The target is a bacterial helix-turn-helix domain-containing protein.

Target sequence: MDVVHLNQKQLAARWCISEATLERWRSAGIGPKFLKLCGRVLYRQADIEAYEESCLATSTKTVAAQTSAG

Starting antibody Fv, with heavy and light chains each numbered sequentially: VH: EVQLQQSGPGLVKPSQTLSLTCAISGDSISKVGIIWNWIRQSPSRGLEWLGRTYFKFSMQNDYAVSVKSRITINPDTSKNQFSLQLNSVTPEDTAVYYCARINAGDGGDDDITGIDVWGQGTMVTVSS VL: QAVVTQPASVSGSPGQSITISCTGTSSDVRGMNYVSWYQQHPGKAPKLIIYEVSKRASGISYRFSGSKSGNTASLTISGLQAEDEANYYCSSDGRTISFGGGTKVTVL

Backbone model:
């Protein structure tokens, strides 16, 4: 199974956030898991998607649950 | 305006459990990118970070090595508050305890990081 | 983040500039990439002054500035005033937070 990796710039672009945010999250130990490979920071697609699920669960599960129940 | 309101007893006997609560207003305990902390301050040890709770799928906890065997932080998302329990206290645990918010950013360039909101502090004395 | 040290005290006269150092004890300078500074008056909670080495928190006077060189972060207070007399703490911010021992600033 091939793992797709994004670098910091690519992930920041995907999420429309600053690279500084990703740096702060890595330093604080929050956000998606990452790899340090040959001095580079990479993010595996599965770990990116796991974090996206976390963000959707904060807002989308609450909104979706309210919408679905109502 | 985010505010942190602390409550809990100020006197605890040695070997018992210290228990404090921090109520959050103006923000959500489960907000992504925000980290909720307990910190204490004593004349002999200064400011000391004890642990944190933050949301990632569910609430996650991390504890300082120095207290890891004795500390529990309990987030309560329904009450929008989080508590500190420190077991088996000794006089060395006498300190002012603070709850605190760390903003690690939600994606904006102008996010303020660091401990930007502190609770009022609770003086806890551990004495017979 | 890094274990950090600060001087115990620094003093200055009104109108002067003073600098408080915050030095990481590890040779890894990455432990000083995120440094905050706090001011604490007696009986009060600490107050954020500087975050991310050099950025001022909202409402903080331009008299306060932060910088870093290698493994040492610095807080500079220019135009020293009586109300600046307080304890000042640095922190190395990361997965955990490592606070310095604090520096008592006395205005002579």
């Amino acid at each position: 199974m091939d793992v797709v990796h994004l670098n910091q710039k690519q992930l920041a672009a995907r999420w429309c956030i600053s690279e500084a945010t990703l740096e702060r999250w890595r330093s604080a130990g929050i956000g998606p898991k990452f790899l340090k490979l040959c001095g580079r920071v990479l993010y595996r697609q599965a770990d990116i998607e796991a974090y996206e699920e976390s963000c959707l669960a904060t807002s989308t599960k609450t909104v979706a649950a309210q919408t679905s129940a109502g | 305006e985010v505010q942190l309101q602390q409550s809990g007893p100020g006197l605890v006997k040695p070997s018992q459990t210290l228990s404090l609560t921090c109520a959050i207003s103006g923000d959500s305990i489960s907000k992504v990118g925000i980290i909720w902390n307990w910190i204490r301050q004593s004349p002999s040890r200064g400011l000391e970070w004890l642990g944190r709770t933050y949301f990632k799928f569910s609430m996650q906890n991390d504890y300082a090595v120095s207290v890891k065997s004795r500390i529990t932080i309990n987030p309560d998302t329904s009450k929008n508050q989080f508590s500190l329990q420190l077991n088996s206290v000794t006089p060395e645990d006498t300190a002012v305890y603070y709850c605190a918010r760390i903003n690690a950013g939600d994606g904006g360039d102008d996010d303020i990081t660091g401990i930007d909101v502190w609770g009022q502090g609770t003086m806890v004395t551990v004495s017979s | 983040q890094a274990v950090v040290t600060q001087p115990a005290s620094v003093s200055g006269s009104p109108g002067q500039s003073i600098t408080i150092s915050c030095t990481g004890t590890s040779s890894d300078v990455r432990g000083m990439n995120y440094v905050s500074w706090y001011q604490q008056h007696p009986g009060k909670a600490p107050k954020l002054i500087i975050y991310e080495v050099s950025k001022r928190a909202s409402g903080i006077s331009y008299r306060f500035s932060g910088s870093k060189s290698g493994n040492t972060a610095s807080l500079t207070i220019s135009g020293l005033q009586a109300e600046d007399e307080a304890n000042y703490y640095c922190s190395s911010d990361g997965r955990t937070i490592s606070f310095g021992g604090g520096t008592k600033v006395t205005v002579l």

All structures and binding effects described here come from computer prediction, not from experiments.

## Heavy 106

What does heavy D106S do in CDR-H3? Predicted binding is about the same, so the starting sequence remains the working design. The aspartate only grazes target W25, which suggests there is little to lose. The serine candidate has no reliable pose from which to read new contacts.

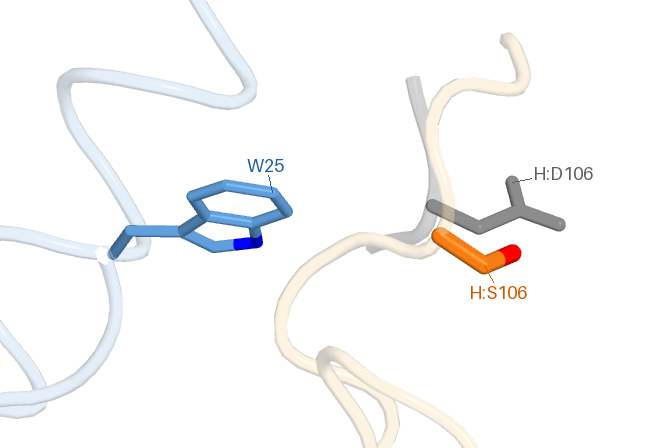
Heavy D106S near target W25, with the old side chain gray, the new one orange and target residues blue. Only one of the repeated predictions is pictured each time, with dashes for its possible hydrogen bonds; the text counts only contacts that most of the models share.

## Heavy 52

Can histidine stand in for arginine in CDR-H2, as heavy R52H? The replacement is expected to hurt and is dropped. The arginine hydrogen-bonds to the backbone of target A28, in a helix. Histidine may be too short to reach, though its placement is uncertain.

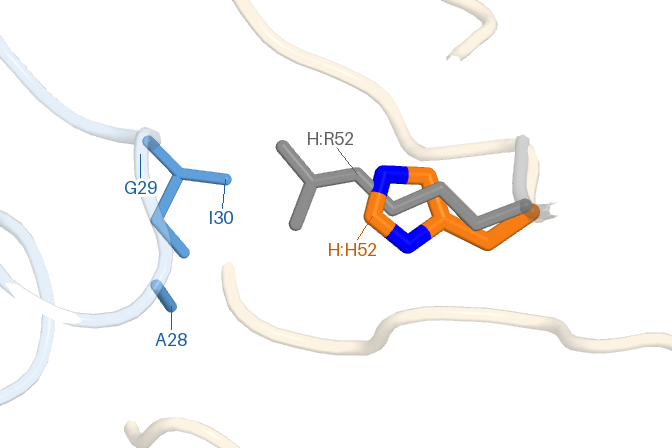
Heavy R52H, laid onto the earlier pose, beside target A28, G29 and I30.

## Heavy 35 and 52

What if arginine and isoleucine trade places, through heavy I35R and R52I? This candidate is expected to be a weaker binder and is set aside. Heavy I35, in CDR-H1, rests against target loop residue I30. No dependable pose emerges, but the swap plausibly puts a charge against that hydrophobic side chain while removing the hydrogen bond to target A28.

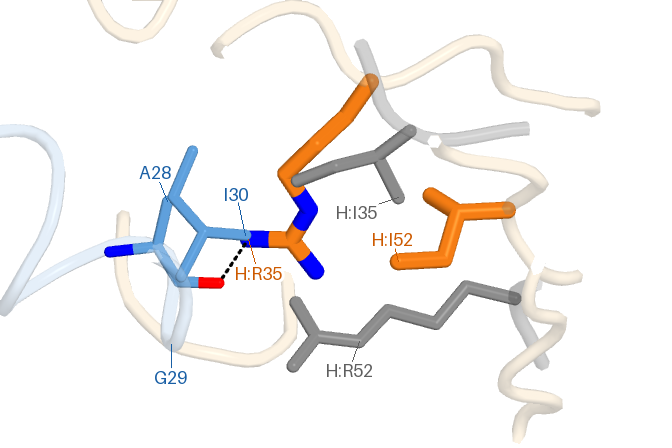
Heavy I35R and R52I near target A28, G29 and I30.

## Heavy 107 and light 94

How do heavy G107A in CDR-H3 and light G94L in CDR-L3 fare together? The pair is predicted to be harmless but no improvement, and is not kept. Both glycines merely skim the target. The alanine still only brushes target I17, while the leucine and neighboring light R95 now pack against target A28. Added contact need not bring a predicted gain.

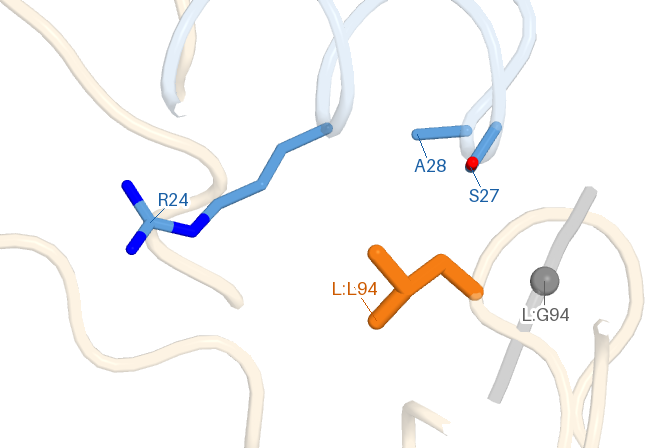
Light G94L near target R24, S27 and A28, with the old binder laid onto the new pose.

## Heavy 55 and light 34

Will asparagines serve in place of two rings, as heavy F55N and light Y34N? Predicted binding is weaker, so both rings stay. Heavy F55, in CDR-H2, leans on target T58. Light Y34, in CDR-L1, covers target R24 and S27 and hydrogen-bonds to the former's backbone. Small polar side chains probably cover these helical surfaces less well, but the new pose is unresolved and either replacement could be responsible.

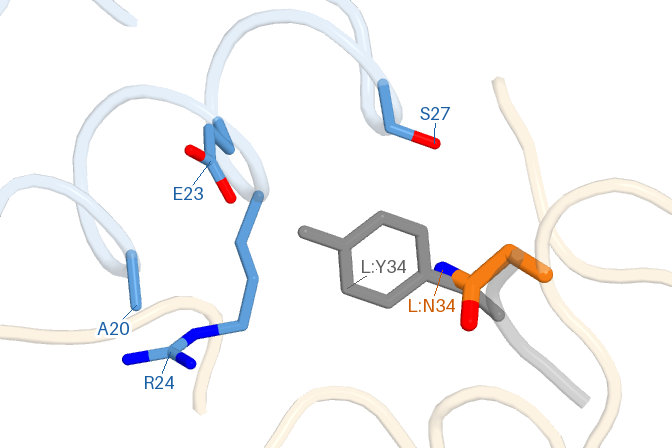
Light Y34N beside target A20, E23, R24 and S27.

## Heavy 105

What happens when CDR-H3 gains a leucine through heavy G105L? The replacement is predicted to be harmful and is discarded. The glycine's backbone hydrogen-bonds to target W25. Leucine might disturb that bond without supplying enough packing in return, although no trustworthy pose confirms this.

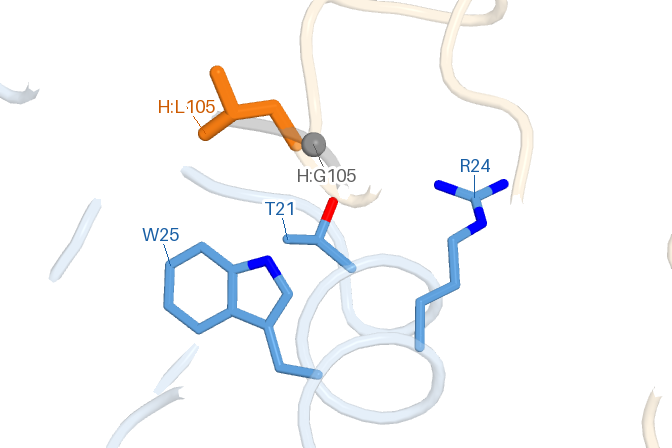
Heavy G105L near target T21, R24 and W25.

## Heavy 105 and 111

What about heavy G105K with D111Y, both in CDR-H3? The candidate is inferior by the score, and the working design stands. Tyrosine cannot make the aspartate's salt bridge with target R24, and lysine brings a charge to a position beside target W25. Either might matter, and the geometry is too uncertain to tell.

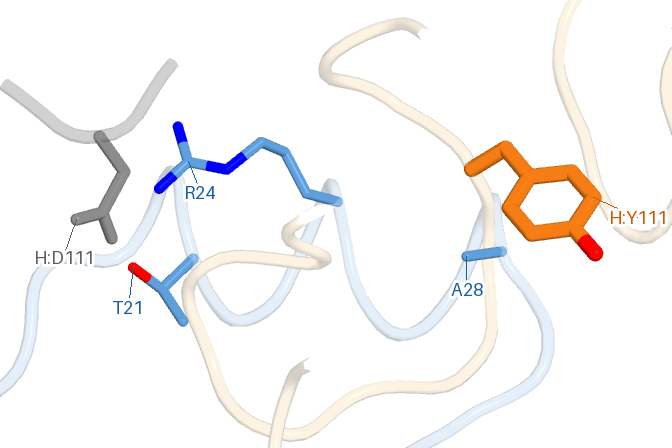
Heavy D111Y, laid onto the earlier pose, near target T21, R24 and A28.

## Heavy 52, 55 and 57

How does CDR-H2 take heavy R52Q, F55V and F57E? Together they are expected to hurt, and none is retained. The arginine bonds to target A28, while the phenylalanines lie along a helix at target A50, S54 and T58. The candidate cannot be placed with confidence, but shorter side chains and lost aromatic surface are a plausible explanation.

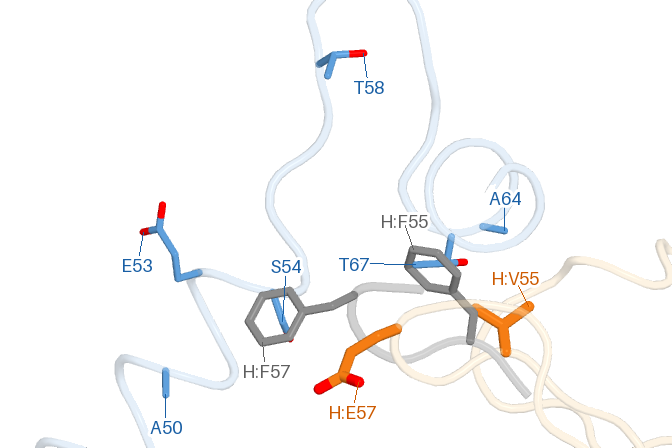
Heavy F57E and F55V near target A50, E53, S54 and T58.

## Heavy 32 and 105

What follows from heavy V32I in CDR-H1 together with heavy G105W? Predicted binding is far stronger, and this becomes the working design. The valine scarcely reaches target Y51, whereas isoleucine packs against target W25 and C55. Tryptophan trades the glycine's backbone bond for packing across target I17, T21 and W25.

Nearby, heavy D106 now rests on target A20 and makes backbone hydrogen bonds to target S18 and T21, while heavy D111 loses its salt bridge. A broad ring may cover this largely hydrophobic patch in a way leucine and lysine cannot, but neither replacement is tested alone, so they share the credit.

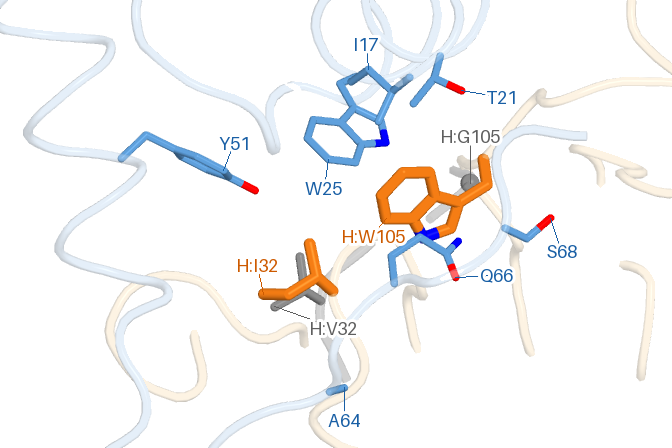
Heavy G105W and V32I with target I17, T21, W25 and Y51.

## Heavy 35 and 109

Where do heavy I35N and D109W lead? The candidate is expected to be a much weaker binder and is dropped. Heavy D109, in CDR-H3, has no stable target contact at this stage, whereas heavy I35 still meets target I30. With the new pose in doubt, a polar residue at that hydrophobic contact is one suspect, and the tryptophan's bulk is another.

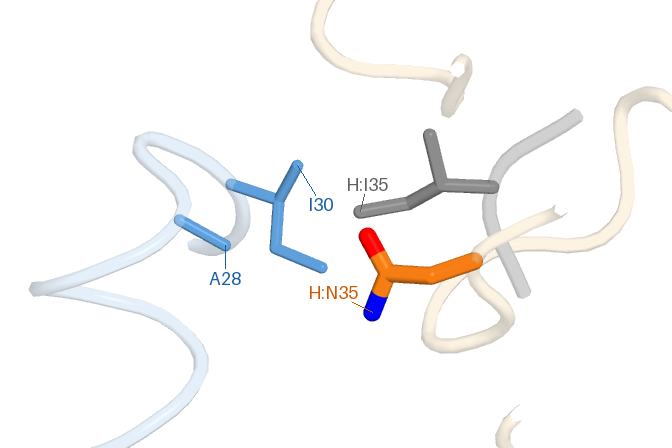
Heavy I35N beside target A28 and I30.

## Heavy 56

Does the kind of positive charge matter in CDR-H2, as with heavy K56R? Predicted binding is essentially unchanged, so lysine stays. Lysine hydrogen-bonds to the backbone of target G31 and packs against target Y51. Arginine bonds to the backbones of both target G29 and G31 and rests on target I30, while heavy F57 takes up contact with target Y51. The exchange appears roughly even.

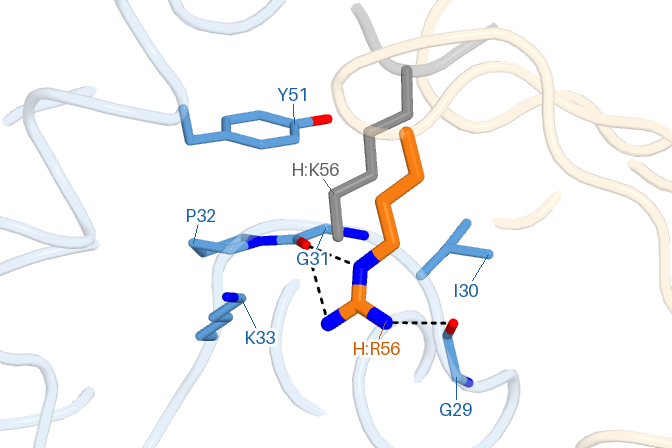
Heavy K56R with target G29, I30, G31 and Y51.

## Heavy 35, 55 and 57

What comes of heavy I35V, F55T and F57I? The set is predicted to be very harmful and is not adopted. Heavy F55 now only brushes target S54, but heavy I35 packs against target I30, and heavy F57 against target A50 and S54. All three side chains shrink, so lost packing is a reasonable guess in the absence of a reliable pose.

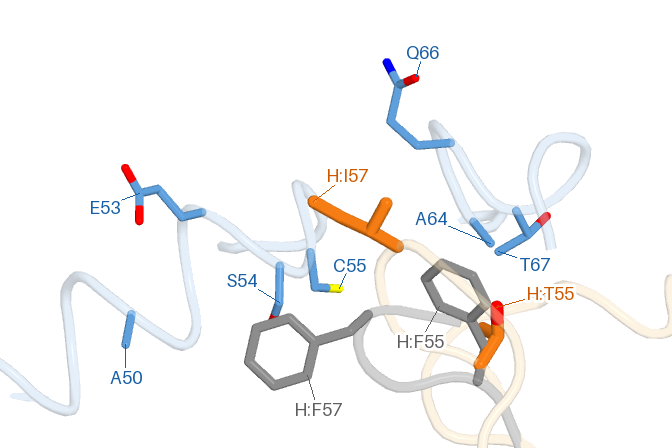
Heavy F57I and F55T near target A50, E53, S54 and C55.

## Heavy 106 and 113

How does CDR-H3 respond to heavy D106E and T113A? The two are expected neither to help nor to hurt, and the working design is unchanged. Glutamate keeps the aspartate's contacts, adding a hydrogen bond to target S18 and packing on target R24. Alanine also packs on that arginine, which threonine hardly reaches, and heavy W105 and D111 gain backbone bonds to it. These additions leave the flat result unexplained.

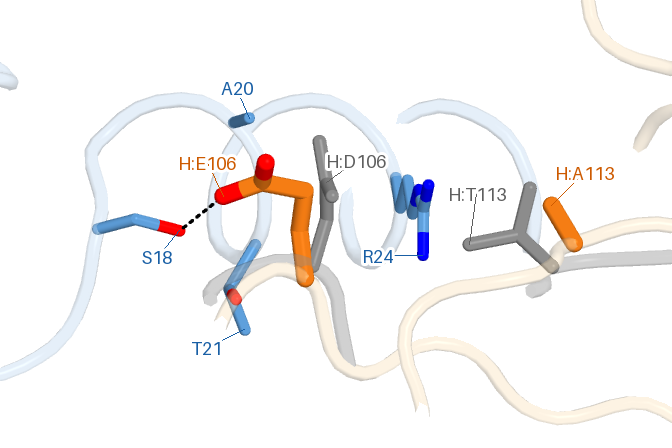
Heavy D106E and T113A with target S18, A20, T21 and R24.

## Heavy 35 and light 94

What do rings bring, as heavy I35F and light G94Y? Predicted binding is much weaker, and both are discarded. The isoleucine sits against target I30, and the glycine lies at the fringe of target S27 and A28. Either ring could crowd this helix end and its adjoining loop, though the modelled arrangement is too uncertain to show it.

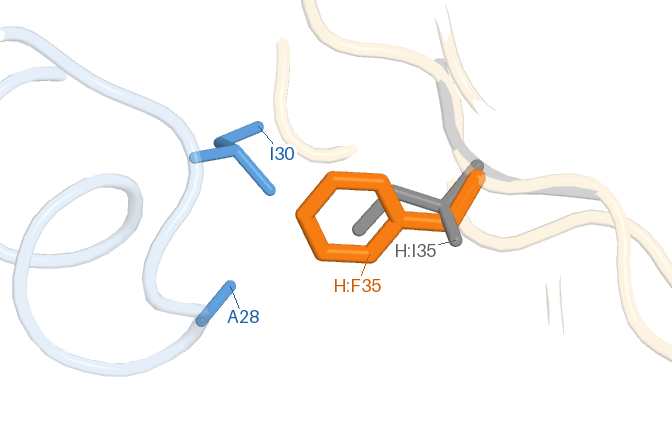
Heavy I35F, laid onto the earlier pose, near target A28 and I30.

## Heavy 106 revisited

What does heavy D106S do now that tryptophan is its neighbor? It is predicted to be helpful and joins the working design. Serine keeps the same backbone bonds to target S18 and T21 and the same packing on target A20, so contacts do not explain the gain. A small, uncharged residue may be easier to bury here than aspartate or glutamate. The same replacement made no clear difference in the starting design, so its context seems to matter.

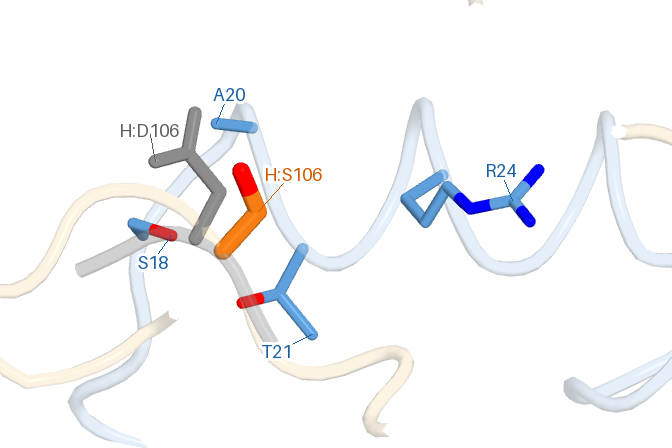
Heavy D106S with target S18, A20, T21 and R24.

## Heavy 54, 56 and 57

How do heavy Y54F, K56R and F57Y work together in CDR-H2? The candidate is expected to be a stronger binder and becomes the working design. Heavy 54 stays against target I30 without its hydroxyl, and the arginine again leaves target Y51 for the loop at G29 to G31.

At heavy 57, tyrosine keeps target A50 and Y51, gives up S54, adds packing on P32 and K33, and hydrogen-bonds to the backbones of K33 and D47. Heavy F55 now packs on target S54, and heavy W105 on target Q66. The tyrosine's new bonds are a plausible source of the gain, especially as K56R alone was neutral earlier, but its contribution is not isolated.

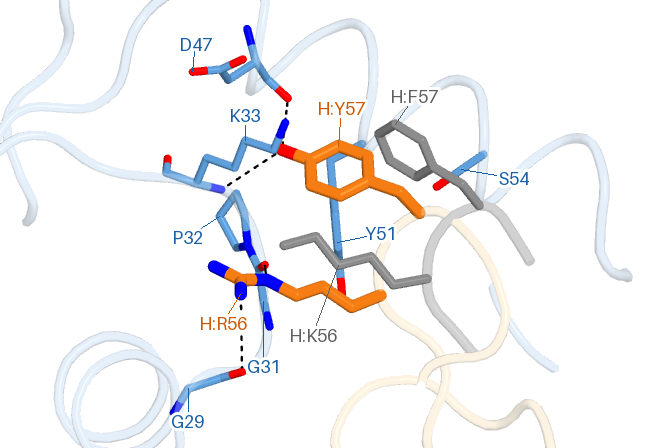
Heavy F57Y and K56R with target G29, G31, P32, K33, D47 and Y51.

## What the predictions favor

The best design overall carries heavy V32I, Y54F, K56R, F57Y, G105W and D106S, with the light chain unchanged. It is expected to be a far stronger binder than the start, and its interface is modelled with confidence.

Final sequence: VH: EVQLQQSGPGLVKPSQTLSLTCAISGDSISKIGIIWNWIRQSPSRGLEWLGRTFFRYSMQNDYAVSVKSRITINPDTSKNQFSLQLNSVTPEDTAVYYCARINAWSGGDDDITGIDVWGQGTMVTVSS VL: QAVVTQPASVSGSPGQSITISCTGTSSDVRGMNYVSWYQQHPGKAPKLIIYEVSKRASGISYRFSGSKSGNTASLTISGLQAEDEANYYCSSDGRTISFGGGTKVTVL

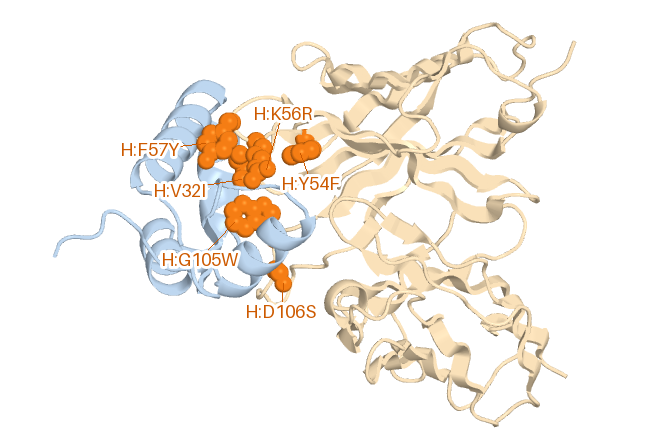
The final complex, with the target pale blue, the binder pale orange and changed side chains as orange spheres.

The predictions favor hydrophobic coverage around target W25, supplied by isoleucine at heavy 32 and tryptophan at heavy 105, with a small, neutral serine at heavy 106. Around target I30, they favor isoleucine at heavy 35 and a ring at heavy 54. The exposed backbone from target A28 to G31 suits long hydrogen-bond donors, namely arginine at heavy 52 and arginine or lysine at heavy 56. Aromatic side chains at heavy 55 and 57 cover the helix from target A50 to T58, with tyrosine at heavy 57 also bonding to nearby backbone. Light Y34 covers target R24 and S27, supported by backbone bonds from light D93 and R95.

The predictions discourage replacing heavy I35 or R52, shrinking the rings at heavy 55, heavy 57 or light 34, and placing leucine or lysine at heavy 105, though most of that evidence comes from combined replacements with uncertain poses. Extra contacts around target R24 and A28 bring no clear predicted benefit.